# An antibody Fv against the strands of a streptococcal bacteriocin

A binding site built largely from β-strands poses a mixed chemical problem. Aromatic and aliphatic side chains offer surface to bury, but they lie among charged groups and backbone atoms that need polar partners once water is displaced. The target here, a lactococcin 972 family bacteriocin from Streptococcus, presented such a site to an antibody Fv.

Target sequence: MKKLRQFILLGTLLATTTYGITAFAATYGNNAHGVKNTEHFQLYYVGEAWTNQRGNSAWIKYYRNGSFIGSAVAYKDNWRTDNGKVYDSVTIWDSMNPWAPKTTFTYKL

Starting Fv: VH: QVQLVQSGAEVKKPGASVKVSCKAFGYTFTGHHIHWVRQAPGQGLEWVGWIAPNAGLTNYAQKFQGRVTMTRDTSISTAYMELSRLRSDDTAVYYCARRGLFYNTLDIWGQGTMVTVSS VL: DIQMTQSPSSVSASVGDRVTIACRASESIENGLNWYQQRPGKAPQLLIYAADNLQSGVPSRFSGSGSGTDFTLTINSLQPEDFATYYCQQFYGARWTFGGGTKLEIK

Predicted complex (target, then binder):
Amino acid sequence: MKKLRQFILLGTLLATTTYGITAFAATYGNNAHGVKNTEHFQLYYVGEAWTNQRGNSAWIKYYRNGSFIGSAVAYKDNWRTDNGKVYDSVTIWDSMNPWAPKTTFTYKL
Amino acid sequence: QVQLVQSGAEVKKPGASVKVSCKAFGYTFTGHHIHWVRQAPGQGLEWVGWIAPNAGLTNYAQKFQGRVTMTRDTSISTAYMELSRLRSDDTAVYYCARRGLFYNTLDIWGQGTMVTVSS
Amino acid sequence: DIQMTQSPSSVSASVGDRVTIACRASESIENGLNWYQQRPGKAPQLLIYAADNLQSGVPSRFSGSGSGTDFTLTINSLQPEDFATYYCQQFYGARWTFGGGTKLEIK
């Protein structure tokens, strides 16, 4: 299962069972400014990004075979006066084909 | 079949508010962001913002912040966009569009709702 | 915000022509660009996603290319139904932005 080896990522690794599926999560940053990659062993990823920092962004971006395929990008404008977080998410479906290119991600805090 | 159906045309006076609805059919409503995009007569497309229906979180373009509120009712698979303190330059067709699941696209669009702001 | 500049703003062409429409981003957006077609009086429709991928149901005469800041939509052998306005749109940043559009008219 070549794809399963790629689902274990850097950062905090959590093995969880949710609704009868196994998922591994890696969280970077903190509760106020961060990103999260959750791998579901049904061969998909959920990327999340959040920030409460004015004028700053947090993002996670997914690639397959060197090509950008999608992202979650959280940016809070400098003019915002509230203390709330902005949040984004994306679902990235992987291929069931064992010969398909690997899915990777990069992030920024 | 997958589609978005919007509420009908509105005529409003300056200073009023308008609330446009966008009902989703044929897919899991909470699984996709809904974007709002407007188009003034004879002009290009302008992104207004999005709502994530599961959590109700929103992101608005700067020019609409403070005047736009996006909401949803997940029990009837419907997204709403409310624009307040209307001006004549808010006259436009307002579209809702679904963000694609696999790619950051607007893959399904509503038919559009004409909002006319005049005295 | 990332600004998208389209050129030309309009183009006049004949059925059967090859037409090229350009889109430039104010900073690198990698492959993070979509193309939409809007026929008069209709909602926009997705044509091309992630710079060069055809959406399902789009004729093969449409193609997209480019990465970074410079992108091109090409229509080979223009058909009567292709007279419409074309928009590029970036999804690389937190806020999405559209180009100003290119109106394709019959000569």

All structures and binding changes described here were computed, and none was observed experimentally. Numbering is sequential along each chain, and binder residues are marked VH or VL.

In the starting model, VH His33, Trp50 and Arg99 gathered around target Asp88, while the third hypervariable loop of VH (CDR-H3) reached target Ile69, Ser71 and Trp93. The VL loops covered a patch that included target Lys61, Tyr63 and Phe68. In each round, a script made substitutions in the current lead, the best design so far, and the variant was compared with that lead.

## Round 1: VH Leu57 to Tyr

Replacing VH Leu57 with Tyr was predicted to boost binding greatly, and the variant became the current lead. Both residues lay against target Tyr87 from CDR-H2, but the broad ring probably made a better partner for that aromatic neighbor. CDR-H3 also engaged more fully: VH Phe102 reached target Ile92, and VH Tyr103 gained hydrogen bonds to target Arg64 and, backbone to backbone, target Thr91.

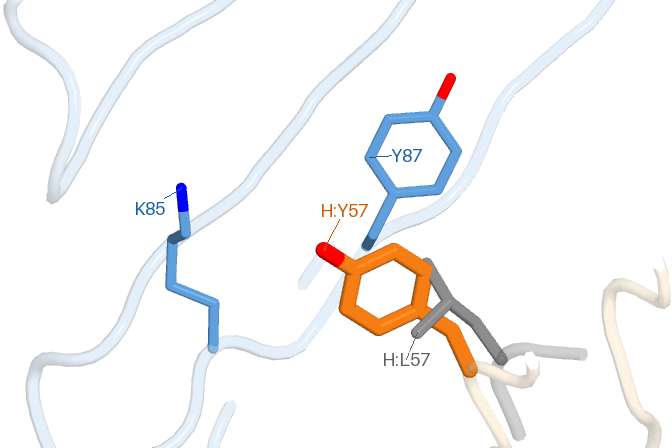
VH Leu57 (gray) to Tyr (orange), with target Lys85 and Tyr87 in blue. Dashes in these pictures mark polar contacts in a single prediction; some don't hold up in repeat predictions, and the text doesn't count them.

## Round 2: VH Tyr57 to Glu

With Glu in place of VH Tyr57, predicted affinity was far lower, so Tyr stayed. Glu still touched target Tyr87, but a carboxylate is costly to remove from water and probably a poor replacement for a ring. Elsewhere, VH His33 lost its hydrogen bond to target Asp88, and CDR-H3 gave up its contacts from VH Phe102 to target Ile92 and from VH Tyr103 to target Arg64.

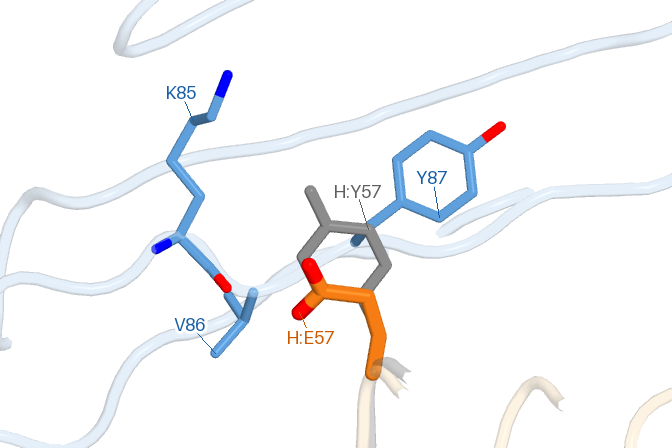
VH Tyr57 to Glu, beside target Lys85, Val86 and Tyr87.

## Round 3: VH Tyr57 to Asn

The calculation strongly disfavored VH Tyr57 to Asn, and the lead was unchanged. Asn remained against target Tyr87, but the Fv shifted. VH His33 traded target Asp88 for the backbone of target Ser89, and VH Arg99 lost its bonds to both. New contacts between VH Leu101 and target Trp93 apparently did not compensate. Since Asn is neutral, charge alone seemed unlikely to explain this position's preferences.

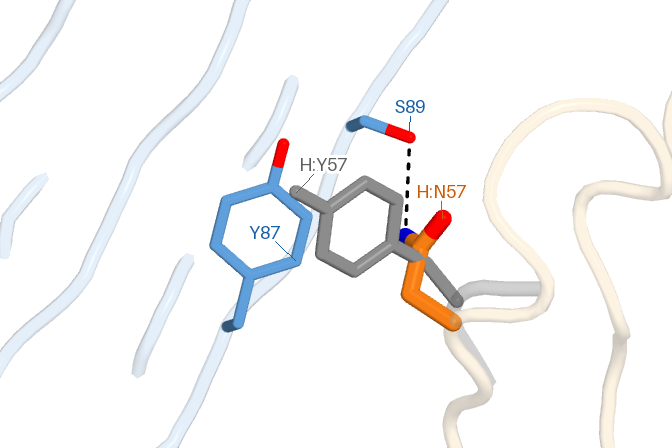
VH Tyr57 to Asn near target Tyr87 and Ser89, with the old binder superimposed on the new pose.

## Round 4: VL Asp52 to Asn and VL Arg95 to His

The variant combining VL Asp52 to Asn with VL Arg95 to His was expected to be a stronger binder, and both substitutions were carried forward. Neither residue at VL position 52, in CDR-L2, made lasting contact with the target. In CDR-L3, the arginine's salt bridge to target Asp77 became a histidine hydrogen bond, and neighboring VL Ala94 moved its contact from target Val73 to Tyr75. Exposed salt bridges often contribute little, so the exchange may have been cheap, but neither substitution could be credited separately.

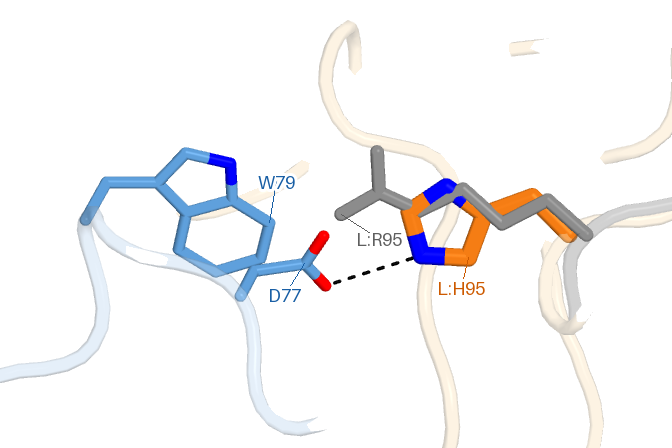
VL Arg95 to His, with target Asp77 and Trp79.

## Round 5: VL Glu30 to Tyr

VL Glu30 to Tyr was heavily disfavored by the calculation and was set aside. In the current lead, this CDR-L1 glutamate formed a salt bridge with target Lys61, hydrogen-bonded to target Tyr63, and rested against that ring and target Phe68. The variant could not be placed reliably on the target, so its contacts offered no explanation.

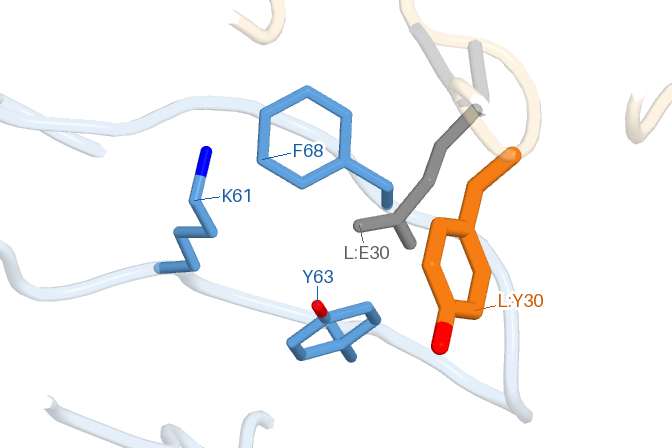
VL Glu30 to Tyr, with target Lys61, Tyr63 and Phe68.

## Round 6: VL Glu30 to Trp and VL Asn31 to Tyr

Together, VL Glu30 to Trp and VL Asn31 to Tyr were predicted to diminish binding sharply, and neither was kept. Trp touched target Tyr63 but lacked the glutamate's polar bonds, while Tyr met target Ser67 where Asn had met Phe68. The backbone of VL Tyr92 gained a hydrogen bond to target Lys61, but VH Tyr103 lost its hydrogen bonds. Adjacent large rings may have overfilled this part of the interface, although their effects were not separated.

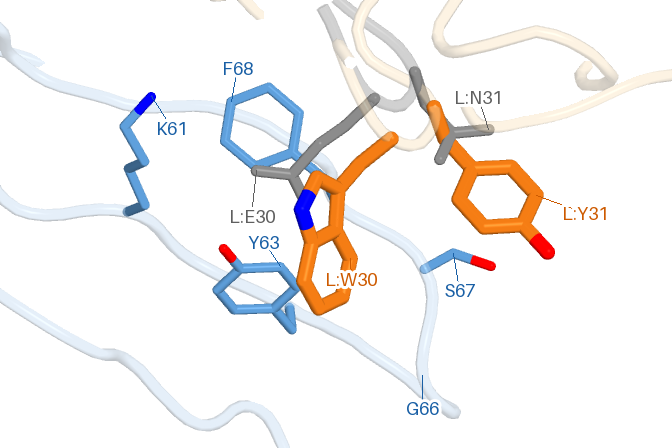
VL Glu30 to Trp and VL Asn31 to Tyr, among target Lys61, Tyr63, Gly66, Ser67 and Phe68.

## Round 7: VH Tyr57 to Phe and VH Phe102 to Val

Predicted affinity was much lower when VH Tyr57 to Phe accompanied VH Phe102 to Val, so the lead stood. The new Phe preserved contact with target Tyr87. In CDR-H3, VH Phe102 had spanned target Tyr44, Thr91, Ile92 and Trp93, whereas Val reached only Thr91 and Trp93. VL Asn31 gained a hydrogen bond to the backbone of target Phe68, and VL Glu30 lost its salt bridge. Reduced nonpolar coverage was a plausible cause, but the missing tyrosine hydroxyl could also have mattered.

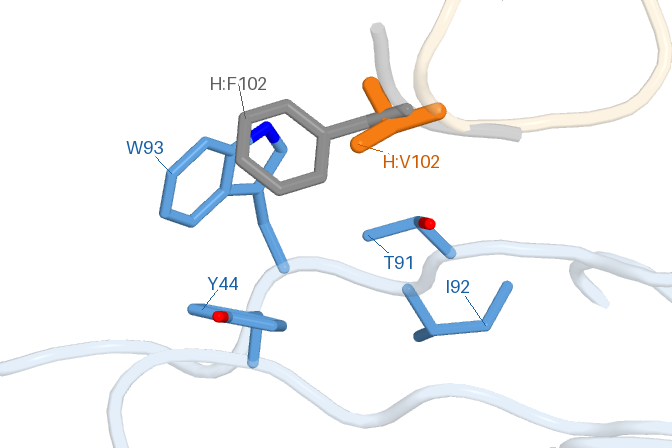
VH Phe102 to Val, with target Tyr44, Thr91, Ile92 and Trp93.

## Round 8: VH Tyr103 to Asn

Changing VH Tyr103 to Asn was expected to give a far weaker binder, and Tyr was retained. This CDR-H3 tyrosine had hydrogen-bonded to target Arg64, leaned on target Ile92 and paired its backbone with that of target Thr91. Asn merely grazed Thr91, and the VL bonds from Glu30 to target Lys61 and from His95 to target Asp77 also disappeared. Asn has the same backbone groups as Tyr, so the ring probably helped hold the loop in position for pairing.

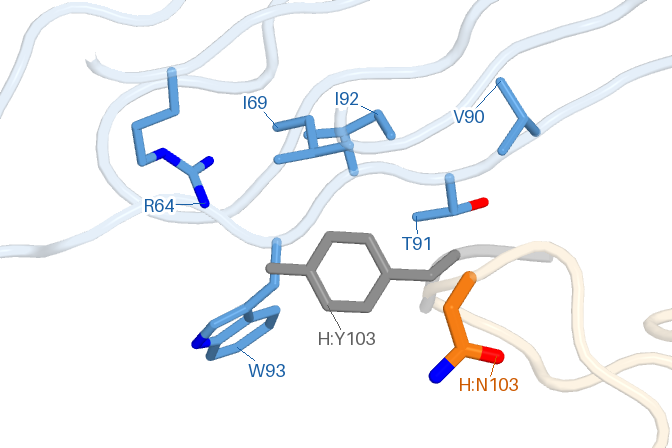
VH Tyr103 to Asn, with target Arg64, Ile69 and Val90 through Trp93.

## Round 9: VH Tyr57 to Met

The substitution of VH Tyr57 to Met was predicted to diminish binding greatly and was not adopted. Met still lay against target Tyr87, and no other contact changed, so the contacts did not explain the result. Taken with Leu, Glu and Asn, it suggested that a rigid aromatic side chain offered something that neither hydrophobicity nor polarity supplied alone.

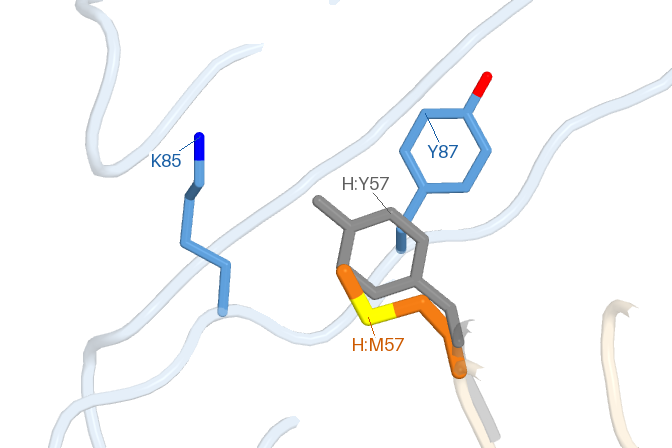
VH Tyr57 to Met, beside target Lys85 and Tyr87.

## Round 10: VL Asn31 to Val

For VL Asn31 to Val, predicted affinity was far lower, leaving the lead as it was. Both residues touched target Phe68, but in the variant VH Phe102 parted from target Tyr44 and VH Tyr103 lost its hydrogen bond to target Arg64. Valine branches close to the backbone and restricts its conformation, which may have strained CDR-L1 and altered how the Fv sat.

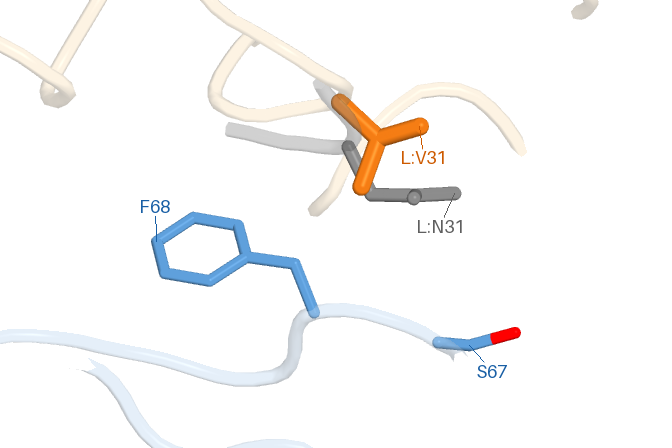
VL Asn31 to Val, next to target Ser67 and Phe68.

## Round 11: VL Ala94 to Leu

The calculation disfavored VL Ala94 to Leu, and Ala remained. Leu kept this CDR-L3 position in contact with target Tyr75, but adjacent VL His95 lost its hydrogen bond to target Asp77. The extra bulk found no new partner and may have nudged the loop aside.

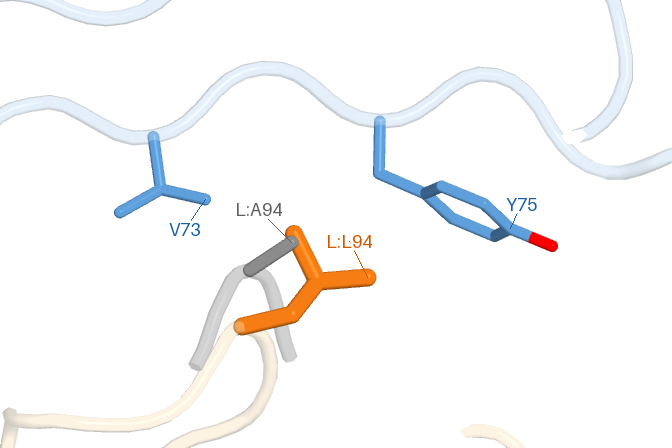
VL Ala94 to Leu, with target Val73 and Tyr75.

## Round 12: VH Tyr57 to Asn and VH Tyr103 to Trp

A much weaker binder was expected from pairing VH Tyr57 to Asn with VH Tyr103 to Trp, and both were discarded. The tyrosines had engaged target Tyr87 and target Arg64, Thr91 and Ile92, respectively, but the variant had no dependable modelled arrangement to compare. Because the Asn substitution had been strongly disfavored alone, this round said little about Trp.

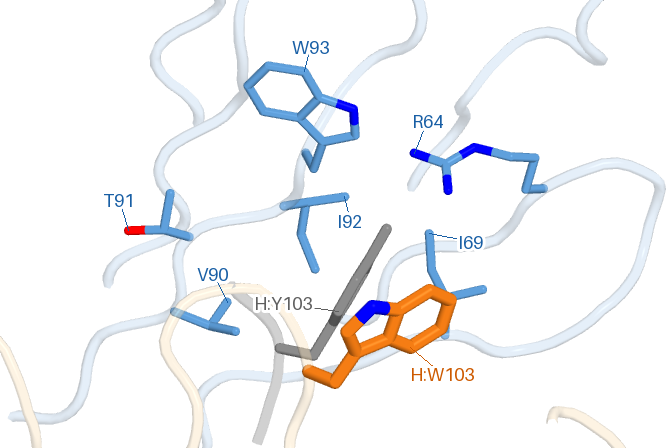
VH Tyr103 to Trp, with target Arg64, Ile69 and Val90 through Trp93.

## Round 13: VL Glu30 to Phe

VL Glu30 to Phe was predicted to diminish binding severely, so Glu stayed. Phe still lay against target Tyr63 and Phe68 but could reproduce neither the hydrogen bond to Tyr63 nor the salt bridge to target Lys61. VL Tyr92 switched to bonding Lys61 through its backbone, and VH Tyr103 lost target Arg64. Alongside the Tyr and Trp variants, this implied that ring contact could not replace a compact polar group here.

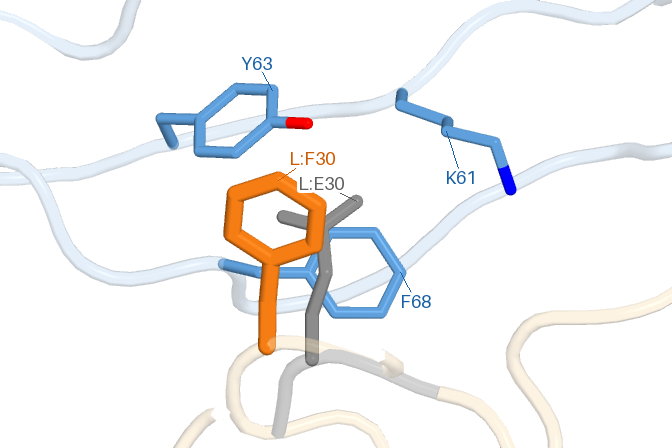
VL Glu30 to Phe, with target Lys61, Tyr63 and Phe68.

## Round 14: VH His33 to Asp and VL Ile29 to Thr

The combination of VH His33 to Asp and VL Ile29 to Thr was strongly disfavored by the calculation and was dropped. In CDR-H1, a hydrogen bond to target Asp88 gave way to a negative charge close to that carboxylate. VL position 29 only brushed target Phe68 with either residue, though neighboring VL Glu30 lost its salt bridge. Charge repulsion was the likelier cause, but no variant isolated it.

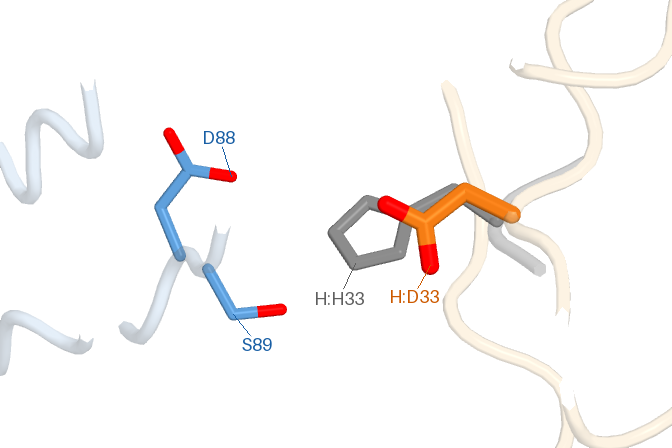
VH His33 to Asp, near target Asp88 and Ser89.

## Round 15: VL Asn31 to Gly

With VL Asn31 changed to Gly, predicted affinity was higher, and the variant became the current lead. Gly made only glancing contact with target Phe68, where Asn had rested, and VL Glu30 lost its salt bridge to target Lys61. However, VL Ala50 in CDR-L2 now reached target Ile69. Removing the side chain may have given the loop room or flexibility to settle, a reading consistent with the disfavored variants carrying branched Val or bulky Tyr.

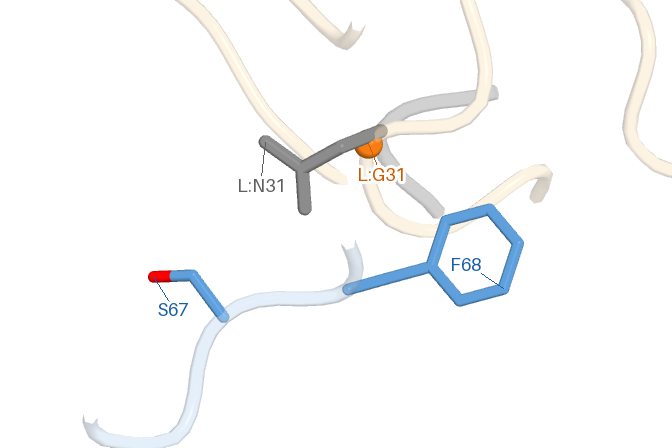
VL Asn31 to Gly, next to target Ser67 and Phe68.

## The resulting Fv

The best design of the series carried VH Leu57 to Tyr, VL Asn31 to Gly, VL Asp52 to Asn and VL Arg95 to His. Its predicted affinity was far higher than that of the starting Fv, and its interface was modelled with confidence.

Final Fv: VH: QVQLVQSGAEVKKPGASVKVSCKAFGYTFTGHHIHWVRQAPGQGLEWVGWIAPNAGYTNYAQKFQGRVTMTRDTSISTAYMELSRLRSDDTAVYYCARRGLFYNTLDIWGQGTMVTVSS VL: DIQMTQSPSSVSASVGDRVTIACRASESIEGGLNWYQQRPGKAPQLLIYAANNLQSGVPSRFSGSGSGTDFTLTINSLQPEDFATYYCQQFYGAHWTFGGGTKLEIK

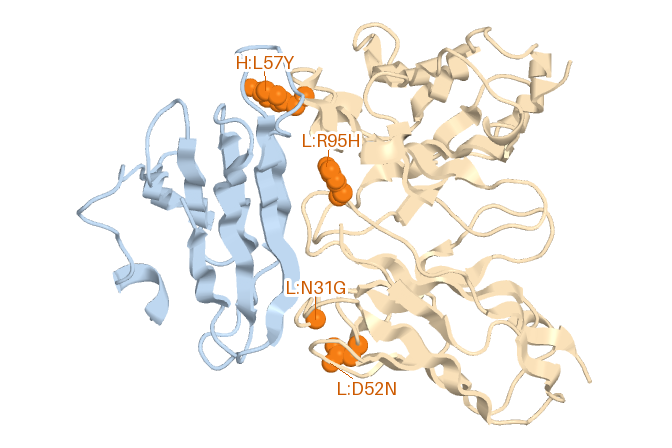
The whole final complex, with the target in pale blue, the binder in pale orange and side chains that differ from the start as orange spheres.

## What this target asked of a binder

The predictions favored aromatic VH side chains along the target strand from Lys85 to Trp93. VH Tyr57 covered target Lys85, Val86 and Tyr87, and was much preferred to Leu, Met, Asn or Glu. VH Tyr103 combined nonpolar contact with hydrogen bonds to target Arg64 and Thr91. VH Phe102 bridged target Tyr44, Thr91 and Trp93, although the evidence for its ring came only from a paired substitution.

The favored models also supplied polar partners. VH His33 and Arg99 met target Asp88, VL Tyr92 bonded to target Lys61, and VL Glu30 bonded to target Tyr63, even after its salt bridge was gone. VH Trp50, VH Asn104 and VL Phe91 contributed contacts too, but were never varied. VL Asn52 and His95 were favored as a pair, yet neither had a steady contact in the final model.

At VL positions 31 and 94, the calculation preferred the small residues Gly and Ala. The predictions argued against adding bulk there, placing a ring at VL position 30, removing the rings at VH positions 57 and 103 and, more tentatively, bringing a negative charge close to target Asp88.